# Side-chain swaps in a minibinder against a Bacillota DNA-packaging protein

The target is a DNA-packaging protein from Bacillota, or possibly one domain of it.

Target sequence: MTEVKDIKNSLRIDHSIDDDMLQSLIETASNYIIQAIDSNAKEGIIEDYKQFDWAVSLLTQHWYLNRQEASSERIPVTVQSMIQQMRGKYYANH

Starting minibinder: MTEEEMADILNDILQILDEKFEGREYLSDDEWYALIDEGIEELADQMDEDEAEKIKEELMEAFGLN

Here is the predicted structure of the unmutated complex.
Amino acid sequence: MTEVKDIKNSLRIDHSIDDDMLQSLIETASNYIIQAIDSNAKEGIIEDYKQFDWAVSLLTQHWYLNRQEASSERIPVTVQSMIQQMRGKYYANH
Amino acid sequence: MTEEEMADILNDILQILDEKFEGREYLSDDEWYALIDEGIEELADQMDEDEAEKIKEELMEAFGLN
């Protein structure tokens, strides 16, 4: 599970000023990825894929670093690729 | 190497890959393999051969290349 401390370590952040924002971004990234795959999925199914925590972390870092820019920026290609891999695995099991 | 150090290296490689993708929307499997090898090589002084292979396997699984 991606936590605020994990994001701060990846970005080399040594203060606590943005902890609440980072927590909100983690939750938003988690929901974004689940909705991109299946918003009706049972809890824990999508979250157990290996790519999930990496995708959440990368997407959170991306939004945090670009928080002052317009909302039209695309998500990173690595994140998009991980979402597509999880989506393929998810629907293969139906 | 600790699990935390492994996770830090993986994060750094993923950031390197995103930088190399700048301006591109998709890659072929061969391009993915080449970029993964480049990212691992950039951090090669932080891992031994067994660690590099494990990291490569994790990246290949993440992108569906195995």

All structures and binding effects here are computed predictions, not laboratory measurements.

## Asp12Tyr

The Asp12Tyr variant, altered in the binder's first helix, ranks worse than the starting design. Asp12 forms a salt bridge with the target's Arg12, whereas the tyrosine version cannot be placed reliably on the target. A neutral ring cannot supply the negative charge that pairs with arginine, which may account for the drop. Asp12 stays.

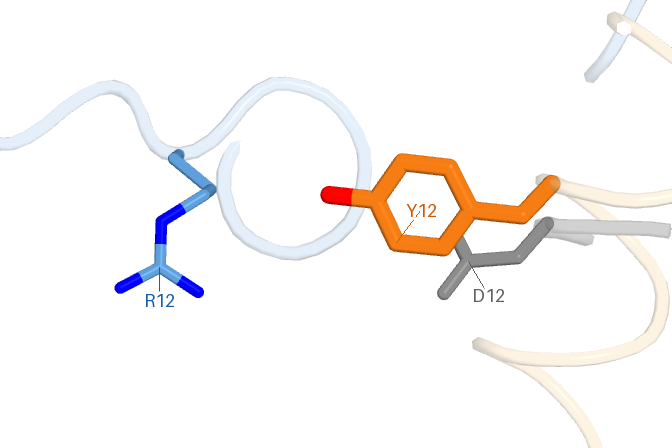
Asp12Tyr beside the target's Arg12, with the old side chain in gray, the new one in orange and the target residue in blue. These views use one predicted model apiece and draw its polar contacts as dashes; the discussion ignores those that don't recur across predictions.

## Asp29Ala

Swapping Asp29 for alanine in the second helix leaves predicted affinity about the same. Neither side chain makes a lasting contact with the target, so the interface probably has little to gain or lose here. The starting design remains the best design so far.

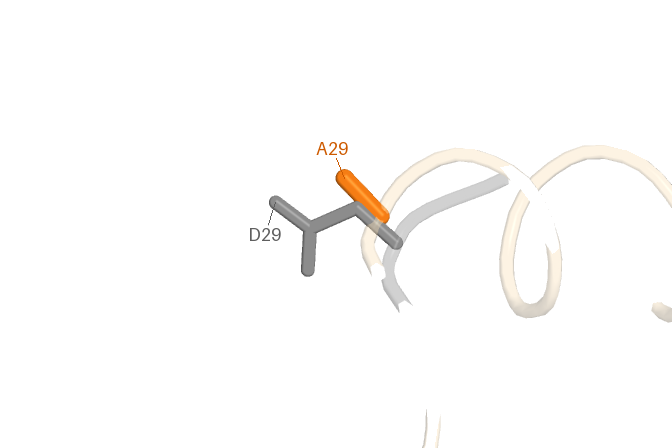
Asp29Ala, with no target residue near enough to be drawn.

## Asp18Trp

With Asp18Trp in the first helix, computed binding goes down sharply. The aspartate rests against the target's Thr78 and hydrogen-bonds to both its side chain and its backbone. No dependable bound arrangement emerges with tryptophan. Its large ring lacks aspartate's hydrogen-bond-accepting oxygens and may also be too bulky for the spot, so the swap is dropped.

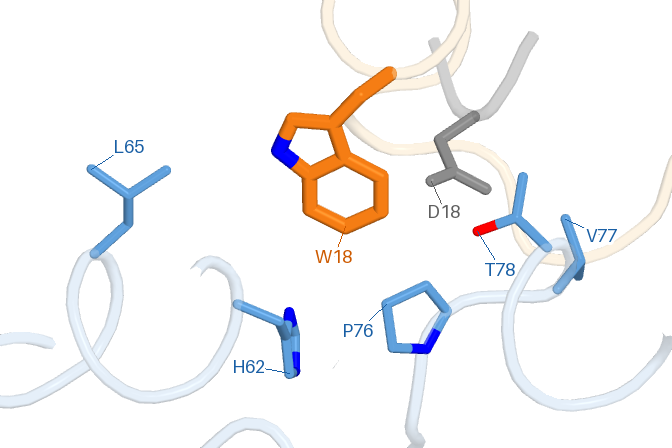
Asp18Trp with the target's His62, Leu65, Pro76, Val77 and Thr78.

## Phe63His

Phe63His, in the third helix, is predicted to destabilize the complex. Phenylalanine lies against Thr78, Ser81 and Met82 on a target helix, but how the histidine variant would sit is uncertain. Histidine is smaller and considerably more polar, and plausibly a poorer partner for a surface that includes methionine. The binder keeps Phe63.

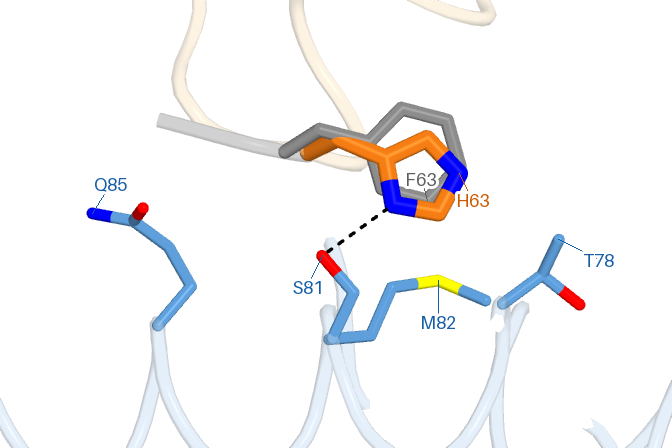
Phe63His among the target's Thr78, Ser81, Met82 and Gln85.

## Ala62Leu

Predicted affinity increases greatly with Ala62Leu, also in the third helix. Alanine only grazes the target's Gln51, Met82 and Gln85. Leucine nestles against the target's Lys50, Gln51, Trp54 and Met82, and its backbone hydrogen-bonds to Gln51. Next door, the binder's Glu61 now leans on Lys50 too.

The likely explanation is that leucine fills space a methyl group leaves empty. Tryptophan, methionine and the carbon stem of lysine all offer nonpolar surface that a branched hydrocarbon can shield from water. This variant becomes the best design so far.

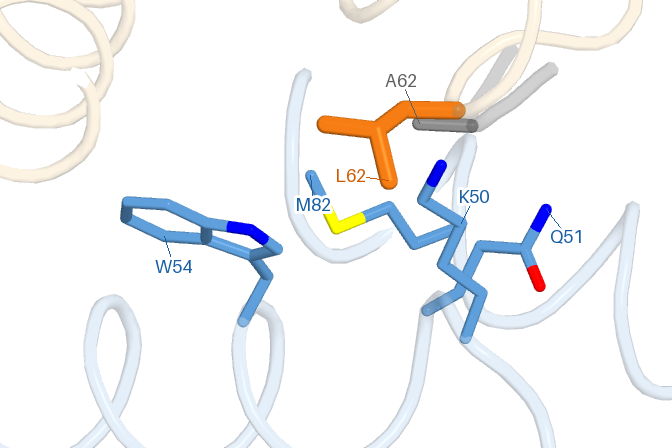
Ala62Leu with the target's Lys50, Gln51, Trp54 and Met82.

## Leu17Tyr

Made in the first helix of the Leu62 design, Leu17Tyr underperforms in silico by a wide margin. Leucine just brushes the target's Thr78, while tyrosine presses on Val77, and the binder shifts its position on the target.

In the new arrangement, binder residues Met6 and Leu10 gain contacts with the target's Trp54 and Leu58, respectively. The binder's Asp8 trades a hydrogen bond with the target's Asn9 for a salt bridge with Arg12, and binder residues Asn11 and Leu14 both lose touch with Trp54. The larger ring may be levering the helix into a less favorable fit. Leu17 stays.

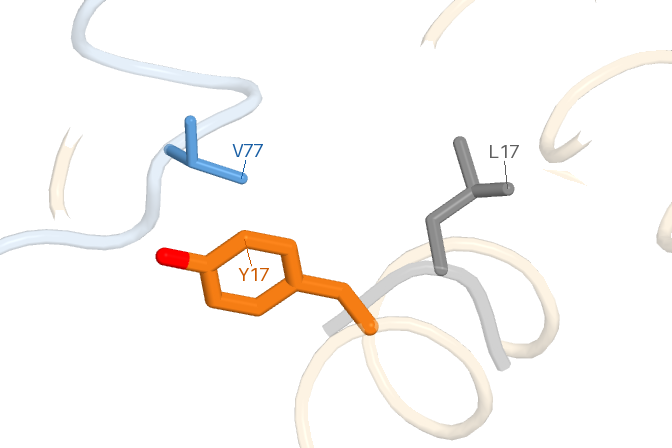
Leu17Tyr near the target's Val77, with the old binder overlaid on the new pose.

## Asp12Glu

Computed binding holds steady when Asp12, in the first helix, becomes glutamate. Both residues form a salt bridge with the target's Arg12. Together with the tyrosine result, this suggests that negative charge matters more here than exact side-chain length. With nothing gained, the swap is not carried forward.

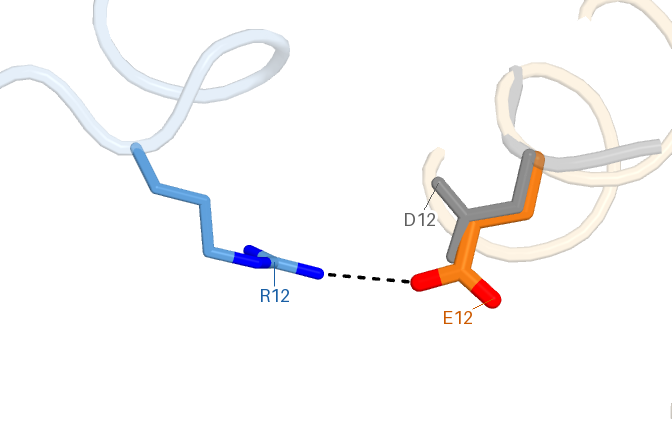
Asp12Glu next to the target's Arg12.

## Phe21Trp

Phe21Trp, late in the first helix, ranks worse than the best design so far. Phenylalanine sits against the target's Val77, but tryptophan, despite its size, hardly reaches that residue. The looser contact need not be the cause, since the bigger ring may simply be hard to accommodate. The swap is set aside.

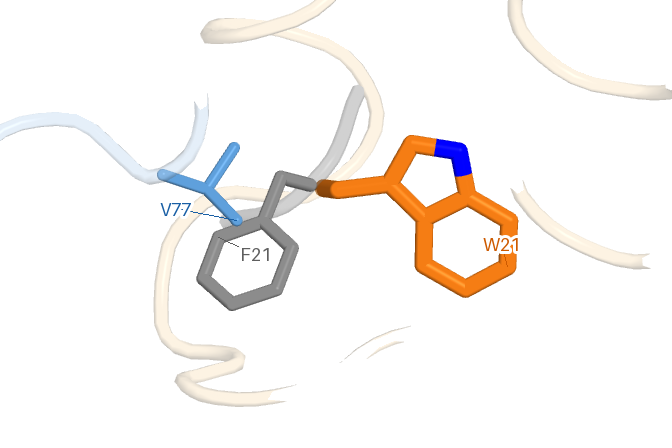
Phe21Trp alongside the target's Val77.

## Asp18Met

Predicted affinity decreases with Asp18Met in the first helix. In the best design so far, Asp18 touches the target's Pro76 and Thr78 and hydrogen-bonds to the backbone of Val77 and Thr78, as well as to the Thr78 side chain. Methionine keeps touching Pro76 and Thr78 and extends to the target's Leu58 and His62, but makes none of those hydrogen bonds.

Elsewhere, the binder's Asn11 and Leu27 pick up contacts with the target's Ser10 and Val77, respectively, while the binder's Leu14 and Leu62 come away from the target's Met82. Broader packing apparently fails to repay the loss of well-aimed hydrogen bonds, and Asp18 is retained.

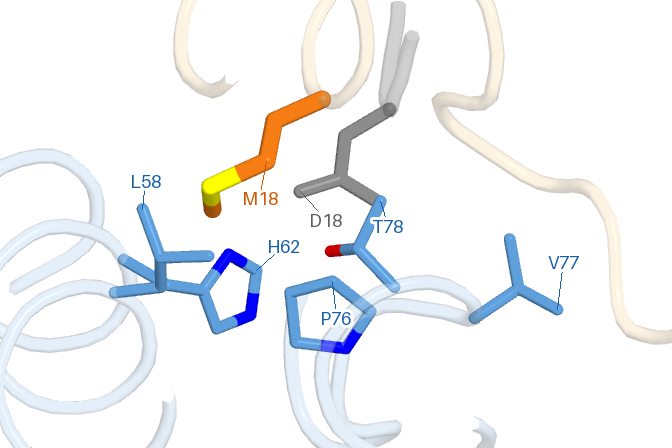
Asp18Met with the target's Leu58, His62, Pro76, Val77 and Thr78.

## Leu62Phe

Computed binding goes down when the third helix takes Leu62Phe. Like leucine, phenylalanine contacts the target's Lys50, Trp54 and Met82, but it gives up both the packing and the backbone hydrogen bond with Gln51. The binder's Glu61 also stops leaning on Lys50, although its Ala7 gains a contact with Trp54. Being hydrophobic seems insufficient here, as a rigid, flat ring may match the site less well than a branched chain. Leucine stays.

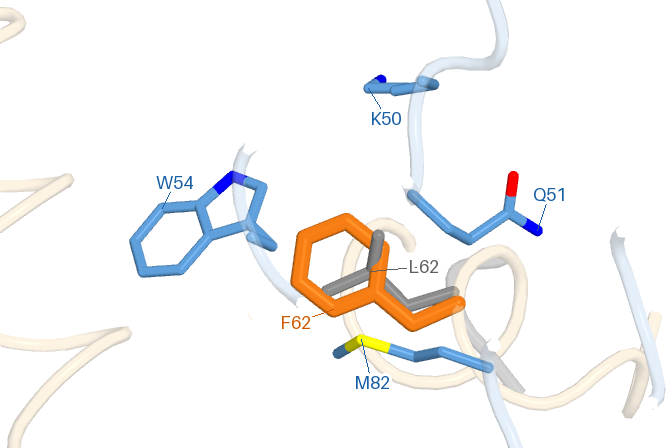
Leu62Phe amid the target's Lys50, Gln51, Trp54 and Met82.

## Leu62Lys

At the same position, Leu62Lys is predicted to destabilize the complex severely. Where leucine settles among the target's Lys50, Gln51, Trp54 and Met82, the lysine variant has no trustworthy placement to inspect. Chemistry suggests a reason: the swap puts a positive charge against largely nonpolar surface and close to the like charge of Lys50. It is not kept.

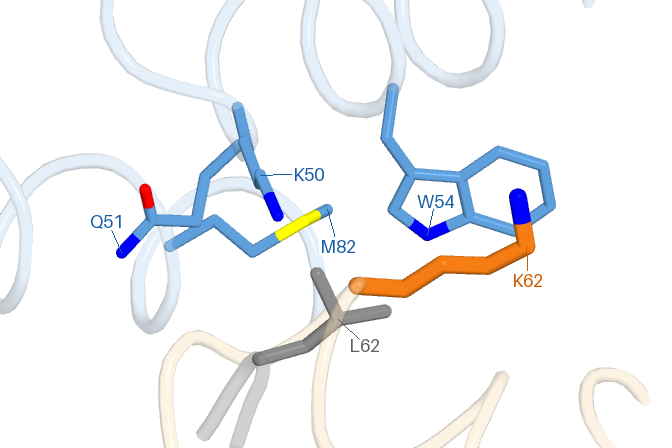
Leu62Lys with target residues Lys50, Gln51, Trp54 and Met82.

## Asp8Leu

Asp8Leu, in the first helix, outperforms the best design so far in silico. Aspartate hydrogen-bonds to the target's Asn9, and leucine instead lies against that same residue. The binder's Asn11 also gains a contact with the target's Ser10.

A hydrogen bond near solvent is often worth little, because water can satisfy both partners just as well. Covering this part of the target with a nonpolar side chain may be the better bargain. Leu8 is carried forward along with Leu62.

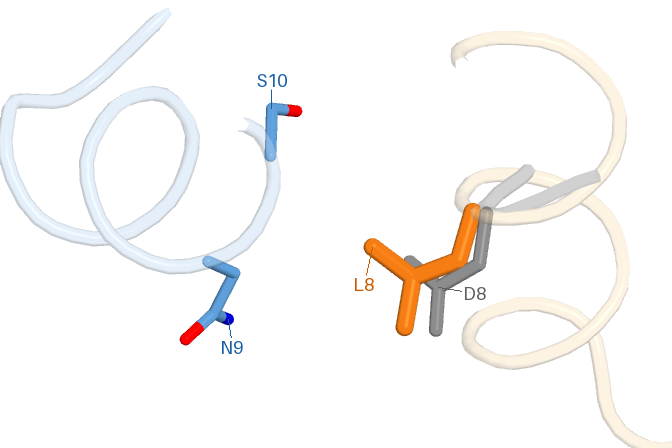
Asp8Leu beside the target's Asn9 and Ser10.

## Leu62Asn

Back in the third helix, Leu62Asn ranks worse than the updated design. Asparagine preserves the backbone hydrogen bond to the target's Gln51 and still touches Gln51 and Met82, but it lacks leucine's contacts with Lys50 and Trp54. The binder's Asn11 also loses the target's Ser10, and the backbone of its Phe63 no longer bonds to the target's Gln85. Asparagine is roughly leucine's shape, so its polarity is a likely culprit. Leu62 remains.

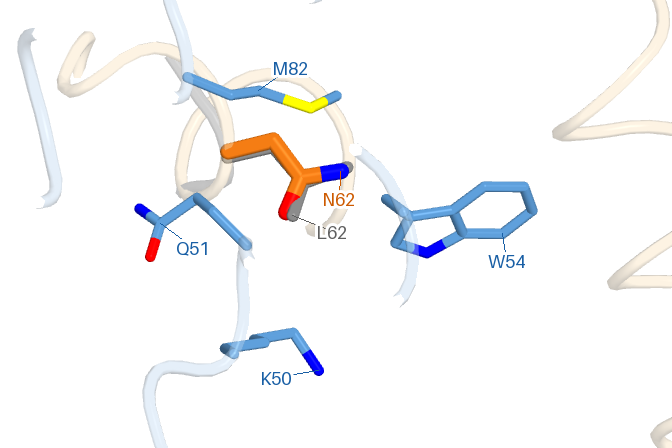
Leu62Asn among the target's Lys50, Gln51, Trp54 and Met82.

## Asp18Asn

Asp18Asn, in the first helix, makes no appreciable difference to predicted affinity. Asparagine reproduces aspartate's contacts with the target's Pro76 and Thr78 and its hydrogen bonds to Val77 and Thr78. Nearby, binder residues Leu17 and Trp32 gain contacts with Thr78, and Val77 touches the binder's Leu27 in place of Phe21.

Read alongside tryptophan and methionine, this suggests that the position needs a compact hydrogen-bonding group and can do without the charge. The best design so far keeps Asp18.

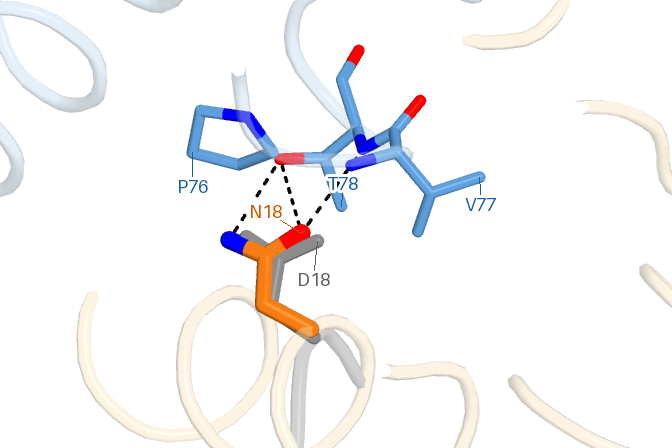
Asp18Asn with the target's Pro76, Val77 and Thr78.

## Leu62Tyr

Putting tyrosine in place of Leu62 in the third helix decreases predicted affinity. Tyrosine retains the contacts with the target's Gln51, Trp54 and Met82, including the backbone hydrogen bond to Gln51, and adds a hydrogen bond to Trp54. However, it no longer touches the target's Lys50.

The binder's Glu58 loses its packing and salt bridge with that lysine, and the backbone of its Phe63 loses the bond to the target's Gln85. As with phenylalanine, a ring here appears to disturb neighboring interactions, so leucine is retained.

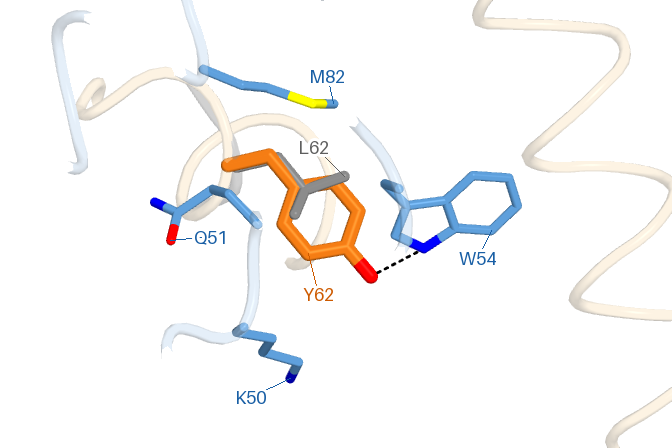
Leu62Tyr alongside the target's Lys50, Gln51, Trp54 and Met82.

## Leu10Ile

The first-helix swap Leu10Ile ranks about level with the best design so far. Either isomer rests on the target's Trp54, although with isoleucine the binder's Asn11 loses its own contact with that ring. The position seems to accept either branching pattern, and Leu10 is left in place.

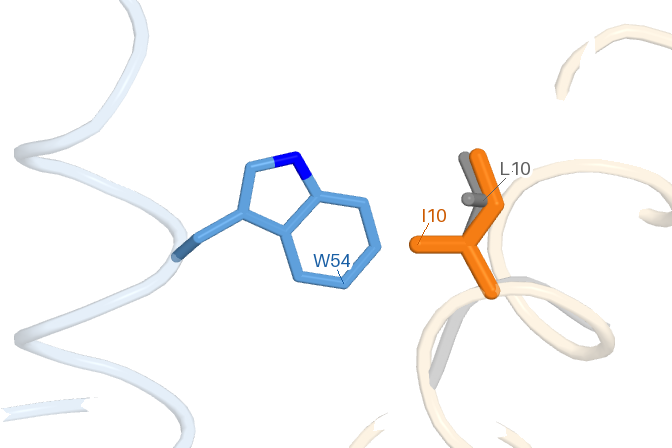
Leu10Ile next to the target's Trp54.

## Leu17Ile

Further along that helix, Leu17Ile leaves computed binding essentially unchanged. Isoleucine makes firmer contact with the target's Thr78, which leucine only skims, but this brings no evident benefit. Compared with tyrosine, an aliphatic side chain of leucine's size appears easy to accommodate. The swap is not adopted.

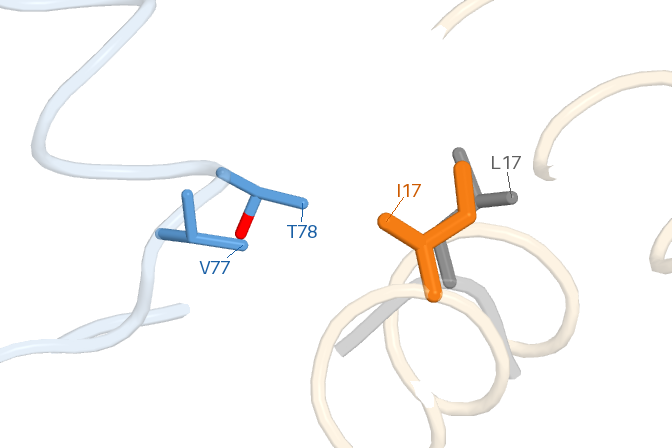
Leu17Ile near the target's Val77 and Thr78.

## Phe21Ala

Phe21Ala, in the first helix, is predicted to stabilize the complex. In the best design so far, phenylalanine lies against the target's Val77 and Thr78. Alanine makes only glancing contact with Val77, while Trp32 in the binder's second helix gains a contact with Thr78.

Removing the ring may let the surrounding binder residues settle more comfortably on the target. That reading also fits Phe21Trp, since predicted affinity falls with more bulk and rises with less. This variant becomes the best design so far.

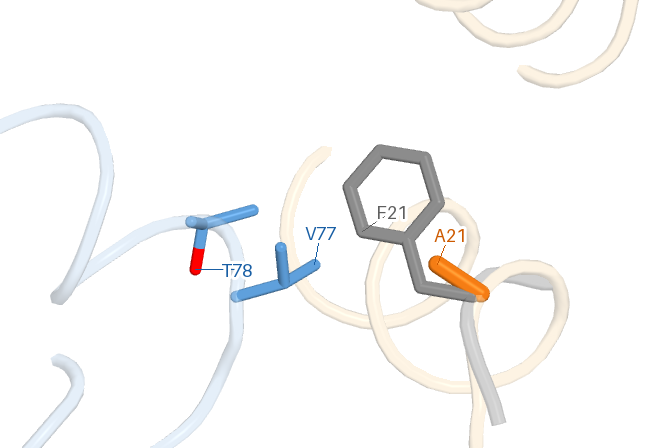
Phe21Ala with the target's Val77 and Thr78.

## Asp8Leu/Phe21Ala/Ala62Leu

The best design overall carries Asp8Leu/Phe21Ala/Ala62Leu. It ranks far better than the starting design, and its interface is predicted with confidence.

Final minibinder: MTEEEMALILNDILQILDEKAEGREYLSDDEWYALIDEGIEELADQMDEDEAEKIKEELMELFGLN

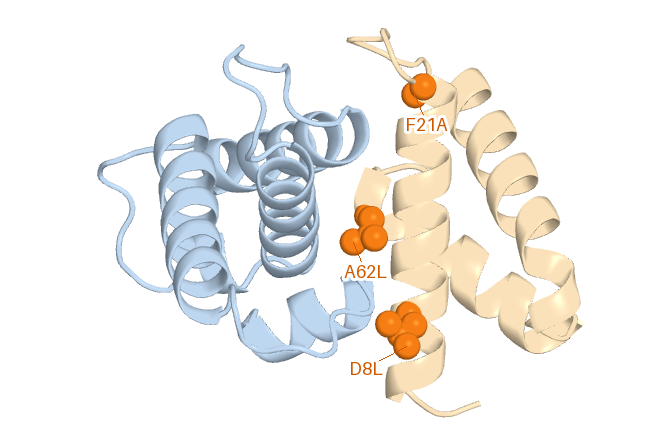
The whole final complex, with the target in pale blue, the binder in pale orange and the side chains that differ from the start as orange spheres.

## What this target wants from a binder

The predictions favor a nonpolar core over the target's Trp54, Leu58 and Met82, supplied by binder residues Leu10, Leu14, Leu62 and Phe63. Position 62 is particular: leucine ranks above phenylalanine, tyrosine and asparagine, and far above alanine and lysine. Position 63 prefers phenylalanine to histidine, while position 10 takes leucine or isoleucine.

They also favor a short hydrogen-bonding residue, aspartate or asparagine, at binder position 18 to meet the target's Val77 and Thr78, and either acidic residue at position 12 to pair with the target's Arg12. In the final model, the binder's Asn11 and Gln15 hydrogen-bond to the target's Gln61, its Glu58 and Glu61 pair with the target's Lys50, and its Glu25 pairs with the target's Arg74. Binder residues Leu27 and Trp32 cover the target's Val77. No swap tests these supporting residues directly.

Elsewhere on the binder, predicted binding benefits from leucine at position 8 and a small alanine at 21. The swaps to avoid are those that put large aromatic rings at 17, 18, 21 or 62, place a positive charge at 62, or give up the hydrogen bonds at 18 or the salt bridge at 12.